An aspartate stood out on the target, a negative charge on a helix amid a patch rich in leucine and proline. The target was a protein containing a HicB-like antitoxin domain, and the binder was an antibody Fv with a heavy chain (HC) and a light chain (LC). Every structure and change in binding described here was computed, not measured.

Target sequence: MIRRVTIYSGEDGYWVVECPSLPGCVSQGKTQEEALINIKEAIQGYILALEEDGLPVPQENVETLENLLLVV

Starting design: VH: QVQLVQSGAEVKKPGSSVKVSCKASGYTFNKHGISWVRQAPGQGLEWIGGILPQYDETNYNAKFQGRVTITVDKSTTTAYMELSSLRSEDTAVYFCARGLLDEFTTPMVVWGQGTTVTVSS VL: DIQMTQSPSSLSASVGDRVTITCKASQSISNRLAWYQQKPGKAPKFLIYAAEYLGSGVPDRFSGSGSGTDFTLTISSLQPEDFATYFCQQYYSSPLTFGQGTKLEIK

Backbone model:
Amino acid sequence: MIRRVTIYSGEDGYWVVECPSLPGCVSQGKTQEEALINIKEAIQGYILALEEDGLPVPQENVETLENLLLVV
Amino acid sequence: QVQLVQSGAEVKKPGSSVKVSCKASGYTFNKHGISWVRQAPGQGLEWIGGILPQYDETNYNAKFQGRVTITVDKSTTTAYMELSSLRSEDTAVYFCARGLLDEFTTPMVVWGQGTTVTVSS
Amino acid sequence: DIQMTQSPSSLSASVGDRVTITCKASQSISNRLAWYQQKPGKAPKFLIYAAEYLGSGVPDRFSGSGSGTDFTLTISSLQPEDFATYFCQQYYSSPLTFGQGTKLEIK
């Protein structure tokens, strides 16, 4: 499964990563690599929580992806 | 199945405290946040605060800061909300709700049945 | 705090009508919006998360849309069991806040 993420620099060198297709799915890390690892785990947990509650998983629109792609 | 069962109705005098319980079952307690929401008669919904059981971490609406304490007992999978220094405007139905995620900012997917708290002199 | 304002506060409609309820946030909340249905004397019932995704068992006559500050809940063909009060709720930031509610009366 492929999900688009956006990454940007936060305060004190922390990196913030968001998964726009999963509202509220955000992670941080002291490095970009750490933040990407953390968002991958957050995405997986988010999808599992949706599935446990029988809720639809939002789809990613791959035709509009431009920046970072994360295979999860 | 996921279920939240709350303690029974309470009648309280002004200045006292109330502690409402919320027994959770049917899911992994530590994987979801729990929020408390109240509704005064004929009024809308007001978020009181929440707790993340995994971290024992709380977040309170500033309106209630200093009067509310939210706790969990992981061994009984029960959340508690205690409101002190009660006033007549605290008369409401109090709900617990389980979040989708282990986060404070999450949709409330499962709700308890509500606990009526009446504060009268 | 993010203020959520619903319109209208109440409305009356007939069975079979298309009903639209709006919810406006005082600042962008992206699509982090939920809708709930509440019948008298009952707990709120979860309807929609992320502005558009229906909860389990929610009839497909319900739909949601919007992003940013402006959101709608639509019932495409009103049924008698849809008589209730509807609330939107932002979950973008703490404190979580609800709209004031929209009371939907049938007839």

Residues are numbered sequentially along each chain, not by an antibody scheme. In the starting model, that aspartate, target Asp53, formed a salt bridge with HC Arg98 and touched HC Val109. From the same CDR-H3 loop, HC Leu100 rested on target Ala49 and Leu50, and HC Leu101 on target Tyr46.

The light chain mostly covered loops. LC Asn31 and Ala50 met target Pro23, while LC Phe46, Tyr49 and Tyr53 lay along the stretch from target Leu55 to Pro58. Each variant was made from the best design so far, called the parent.

HC Tyr55Asp with LC Arg32Gln greatly strengthened predicted binding. HC position 55, in CDR-H2, had no lasting contact with the target in either form. In CDR-L1, the arginine had leaned on target Gly24, whereas the glutamine settled against Pro23. A shorter, neutral side chain may have suited this loop better, though the paired replacements could not be credited separately. Both were carried forward.

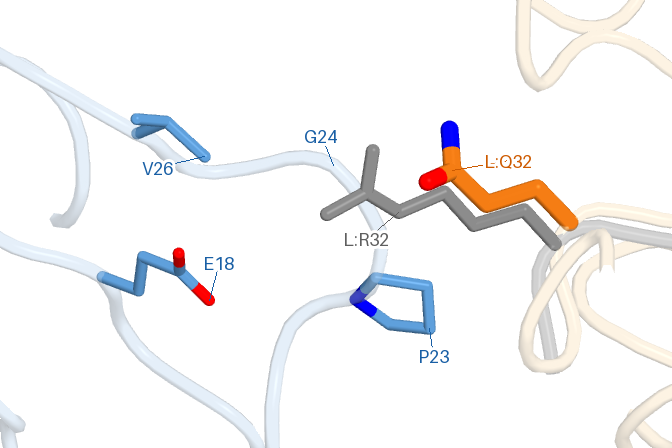
LC Arg32Gln, with the old side chain in gray, the new one in orange, and target Glu18, Pro23, Gly24 and Val26 in blue. In every panel, a dashed line is a polar contact in that particular model; the text follows the consensus of the predictions, so the two can differ.

The binder bearing HC His32Leu and HC Glu103His was predicted to engage the target far less tightly than the parent. HC His32, in CDR-H1, had made no regular contact, and HC Glu103, in CDR-H3, had only grazed target Gly24. The variant could not be placed reliably on the target, and such marginal contacts did not explain the loss. The parent stayed.

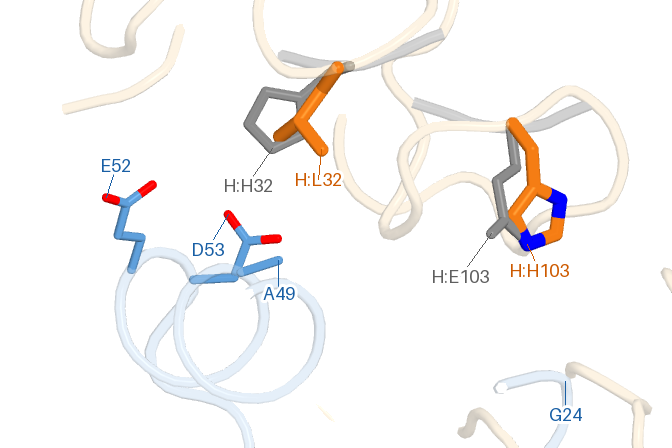
HC His32Leu and HC Glu103His, with target Gly24, Ala49, Glu52 and Asp53.

The HC Leu100Trp and LC Tyr49Val variant was one to drop, with far worse computed binding. The leucine had covered target Ala49 and Leu50. The tyrosine, a framework residue, had pressed against target Leu50 and Leu55 and hydrogen-bonded to the backbone of Pro56. No dependable model of the new complex emerged. Tryptophan may have crowded the helix, and valine had neither the reach nor the hydroxyl of tyrosine.

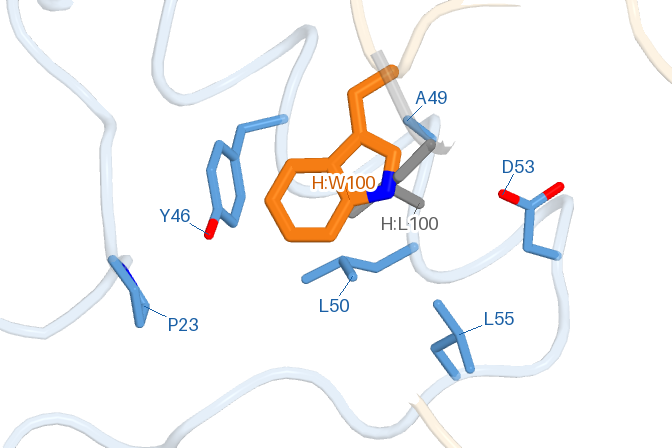
HC Leu100Trp, with target Pro23, Tyr46, Ala49, Leu50, Asp53 and Leu55.

HC Glu103Lys with LC Ser30Lys strengthened modelled binding. Where the glutamate had merely brushed target Gly24, HC Lys103 donated a hydrogen bond to its backbone. LC Ser30, in CDR-L1, had lacked a stable partner, but the lysine reached target Glu18 and formed a salt bridge. Long, positively charged side chains apparently picked up polar groups at the rim of the site. Either could have driven the gain, and both entered the parent.

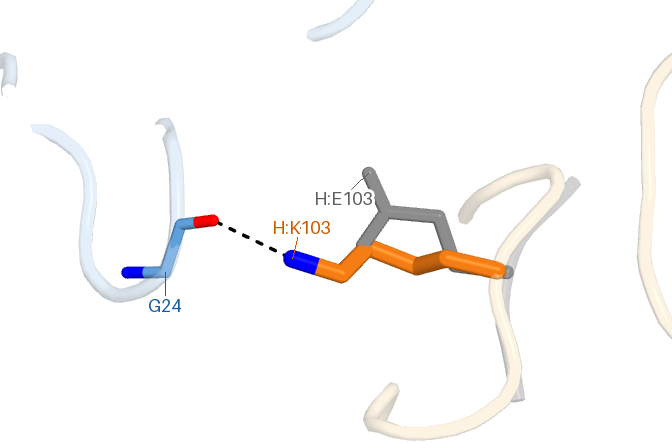
HC Glu103Lys, with target Gly24.

With HC Leu100Glu, the binder was expected to hold the target far less tightly than the parent did. The glutamate still touched target Ala49 and Leu50, added Asp53 and Leu55, and hydrogen-bonded to the backbone of Leu50. However, it also put a negative charge beside target Asp53, which lost its contact with HC Val109. Repulsion and the cost of burying a carboxylate probably outweighed the added contacts, and the leucine stayed.

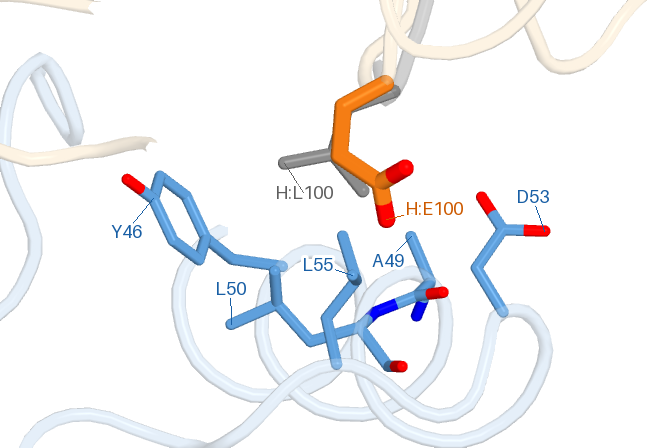
HC Leu100Glu, with target Tyr46, Ala49, Leu50, Asp53 and Leu55.

The LC Ala50Phe and LC Gly55Leu variant was discarded, as it was predicted to bind far worse. Locally, both CDR-L2 replacements added contact. The phenylalanine reached target Pro58 as well as Pro23, the leucine lay against target Leu55, and neighboring LC Ser56 gained packing and a backbone hydrogen bond with target Gly54. Elsewhere, though, the HC Lys103 hydrogen bond and LC Lys30 salt bridge disappeared, and LC Asn31 left target Pro23. The extra bulk may have shifted the binder away from those partners.

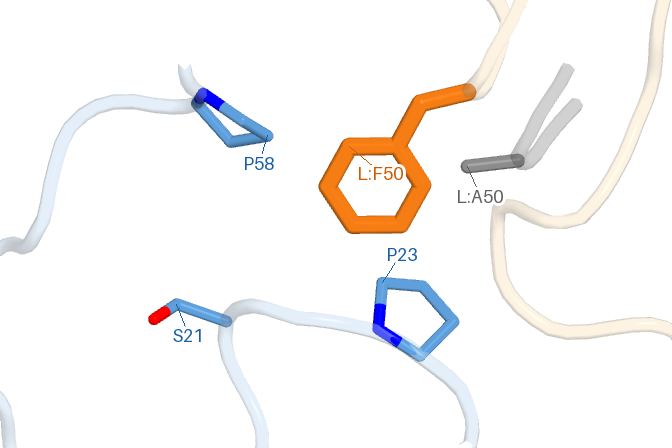
LC Ala50Phe, with target Ser21, Pro23 and Pro58.

HC Lys31Leu with HC Leu101Ile weakened computed binding and was not kept. HC position 31, in CDR-H1, made no consistent contact before or after, and the isoleucine met target Tyr46 as the leucine had. The contacts therefore offered no explanation, although the lost positive charge or isoleucine's branching near the backbone could have mattered.

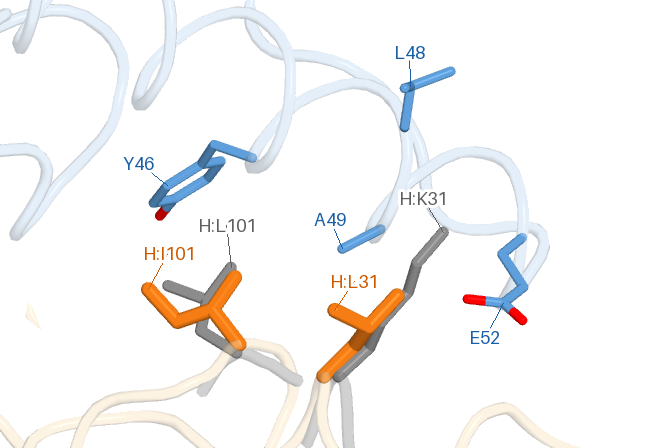
HC Leu101Ile and HC Lys31Leu, with target Tyr46, Leu48, Ala49 and Glu52.

The binder carrying HC Leu100Ser and LC Tyr49Met was predicted to engage far less tightly, so the parent stood. Its position on the target was unresolved. Serine offered little to replace leucine's nonpolar surface against target Ala49 and Leu50. Methionine lacked the ring that had spanned target Leu50, Leu55, Pro56 and Pro58, and its side chain could not donate a hydrogen bond to the Pro56 backbone. Either loss might have been enough.

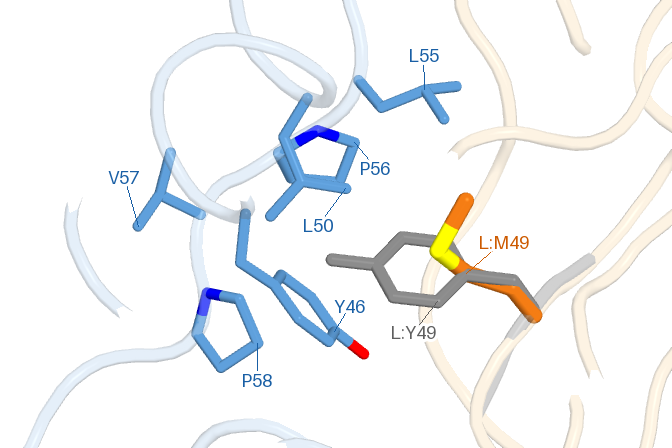
LC Tyr49Met, laid onto the parent's pose, with target Tyr46, Leu50, Leu55, Pro56, Val57 and Pro58.

The LC Gly55Ile variant was dropped for worse modelled binding. Glycine had scarcely reached target Leu55, and isoleucine made a real hydrophobic contact with it, so the contacts alone did not account for the result. As with leucine at this position earlier, filling the space brought no overall benefit. Perhaps this part of CDR-L2 needed glycine's small size or backbone freedom.

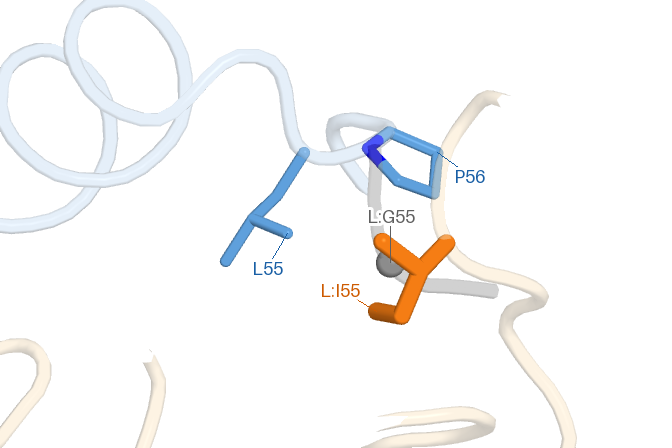
LC Gly55Ile, with target Leu55 and Pro56.

HC Arg98Lys sharply weakened predicted binding and was left behind. Lysine preserved the salt bridge to target Asp53, but HC Val109 lost touch with that residue, while HC Leu100 picked up target Leu55. Charge alone seemed insufficient. Arginine's flat guanidinium group can share several hydrogen bonds with a carboxylate, and it may have held the helix in a way that lysine could not.

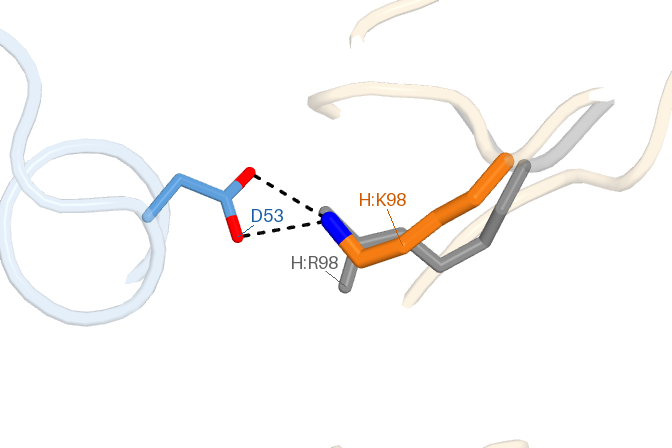
HC Arg98Lys, with target Asp53.

The binder bearing HC Leu100Asn and HC Leu101Val was computed to engage less tightly than the parent, which was retained. Asparagine stayed against target Ala49 and hydrogen-bonded to its backbone and to Asp53, but gave up Leu50. Valine still touched target Tyr46, while LC Tyr49 lost its packing against target Pro56. The new hydrogen bonds, which must compete with water, probably did not repay the lost hydrophobic contact.

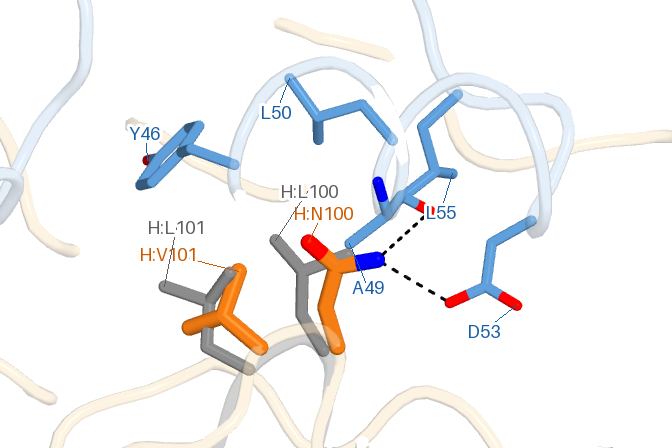
HC Leu100Asn and HC Leu101Val, with target Tyr46, Ala49, Leu50, Asp53 and Leu55.

The HC Leu100Tyr and LC Tyr53Phe variant was set aside, its expected binding far worse. No trustworthy arrangement of the complex was found. Phenylalanine retained the kind of ring that had rested on target Pro56 and Pro58, whereas tyrosine put a large ring where leucine had fitted against target Ala49 and Leu50. Crowding at the helix was plausible, but a role for the missing LC hydroxyl could not be excluded.

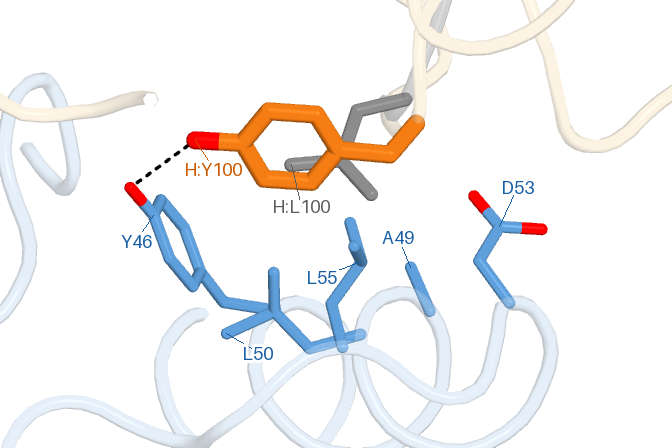
HC Leu100Tyr, with target Tyr46, Ala49, Leu50, Asp53 and Leu55.

HC Lys31Leu with HC Arg98Ile greatly weakened modelled binding, and neither was kept. The binder's placement became uncertain. HC Lys31 had no fixed partner in the parent, but HC Arg98 had paired with target Asp53, which isoleucine could not do. Losing that salt bridge was the likelier cause, though HC Lys31Leu had also appeared in an earlier setback.

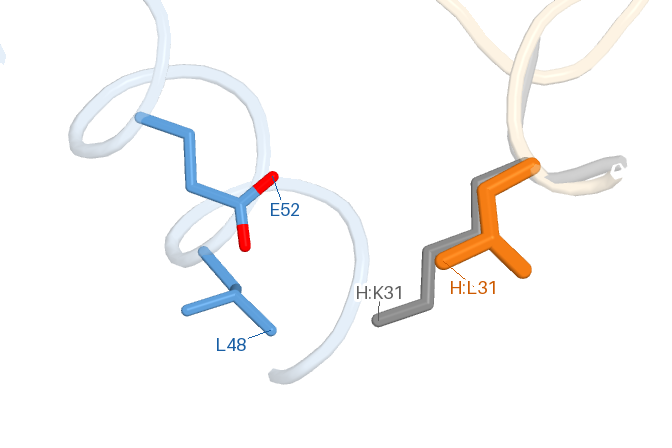
HC Lys31Leu, laid onto the parent's pose, with target Leu48 and Glu52.

With LC Asn31Lys, the binder was predicted to engage the target more tightly, and it became the new parent. Lysine lay against target Pro23 as asparagine had. Next door, LC Gln32 gained contact with target Gly24, while LC Tyr49 lost its packing against target Pro56. The lysine formed no salt bridge, so the benefit may have come from its long aliphatic stem helping CDR-L1 settle onto the target loop.

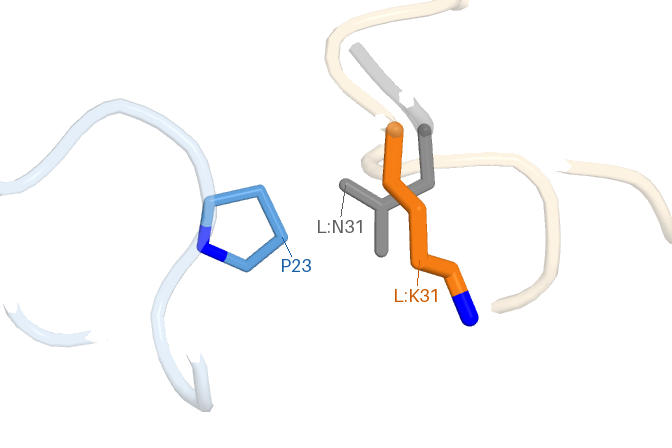
LC Asn31Lys, with target Pro23.

The LC Tyr53Ile variant was one to drop, computed to bind far worse. Isoleucine still touched target Pro56 and Pro58, but LC Tyr49 no longer reached the latter. Proline rings stack well against aromatic faces, and a branched aliphatic side chain was probably a poor substitute for that flat surface.

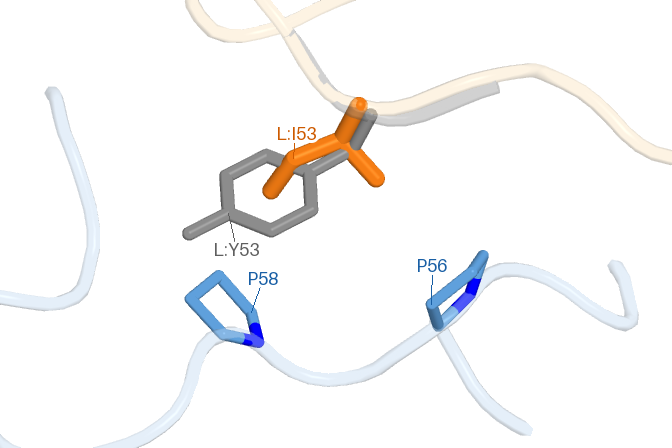
LC Tyr53Ile, with target Pro56 and Pro58.

HC Leu100Arg with HC Leu101Phe severely weakened predicted binding, leaving the parent in place. The two leucines had covered target Tyr46, Ala49 and Leu50, and the variant yielded no convincing bound structure. Even with target Asp53 nearby, a long charged side chain beside a bulky ring seemed ill suited to this largely nonpolar face of the helix.

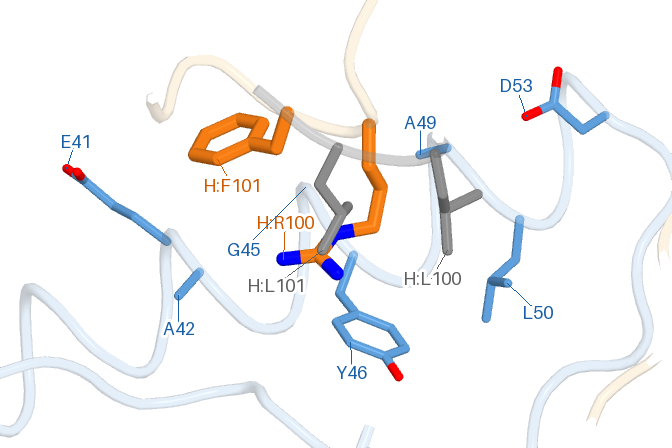
HC Leu100Arg and HC Leu101Phe, with target Glu41, Ala42, Gly45, Tyr46, Ala49, Leu50 and Asp53.

The binder bearing LC Gln32Ala was expected to engage far less tightly than the parent and was not carried forward. Glutamine had covered target Pro23 and Gly24, whereas alanine only skimmed Pro23. LC Tyr49 regained its packing against target Pro56, without making up the difference. Taken with the starting arginine, this suggested that the position suited a medium-length side chain able to lie along the loop.

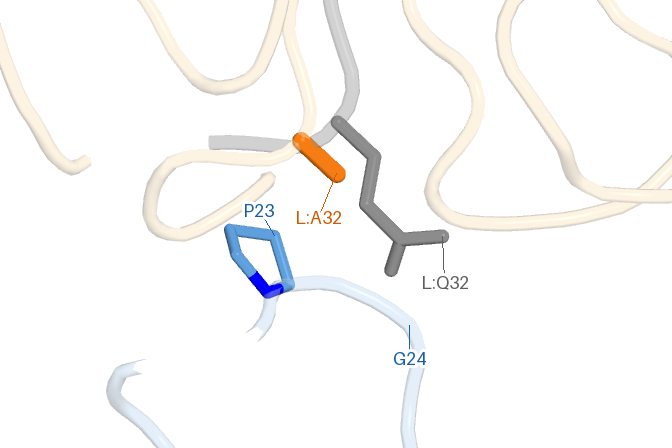
LC Gln32Ala, with target Pro23 and Gly24.

The best design overall was the one that emerged with LC Asn31Lys, and it also carried HC Tyr55Asp, HC Glu103Lys, LC Ser30Lys and LC Arg32Gln. Its predicted binding was far better than that of the starting design, although its interface was modelled with only moderate confidence.

Final design: VH: QVQLVQSGAEVKKPGSSVKVSCKASGYTFNKHGISWVRQAPGQGLEWIGGILPQDDETNYNAKFQGRVTITVDKSTTTAYMELSSLRSEDTAVYFCARGLLDKFTTPMVVWGQGTTVTVSS VL: DIQMTQSPSSLSASVGDRVTITCKASQSIKKQLAWYQQKPGKAPKFLIYAAEYLGSGVPDRFSGSGSGTDFTLTISSLQPEDFATYFCQQYYSSPLTFGQGTKLEIK

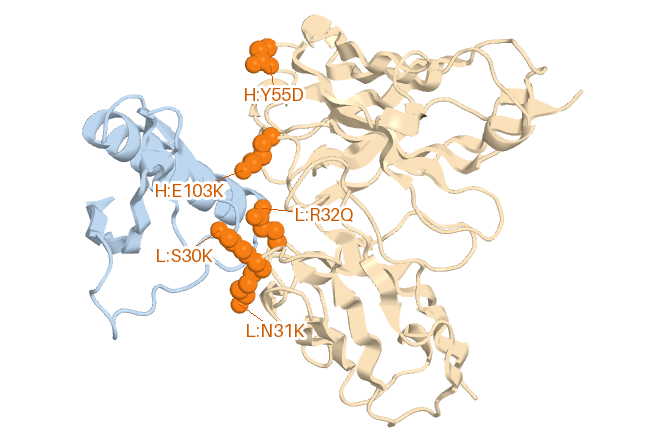
The whole final complex, with the target in pale blue, the binder in pale orange, and side chains that differ from the start as orange spheres.

Against the target helix, the predictions favored arginine at HC 98 for target Asp53, where even lysine fell well short, and leucines at HC 100 and 101 for target Tyr46, Ala49 and Leu50. Along the target's Leu55 to Pro58 loop, they favored tyrosines at LC 49 and 53, the first also supplying a hydrogen bond to the backbone. Around target Glu18, Pro23 and Gly24, where the gains appeared, they preferred glutamine at LC 32 and lysines at LC 30, LC 31 and HC 103. The evidence for HC 101, HC 103, LC 30 and LC 49 came only from paired replacements.

The predictions disfavored every variant with a charged, polar or aromatic residue at HC 100, including a lone glutamate placed beside target Asp53. They also went against trimming LC 32 to alanine and against added bulk at LC Gly55, alone or together with LC Ala50. Extra contacts in the middle of the site did not by themselves improve computed binding, which fared best when that core was preserved and long polar side chains reached its rim.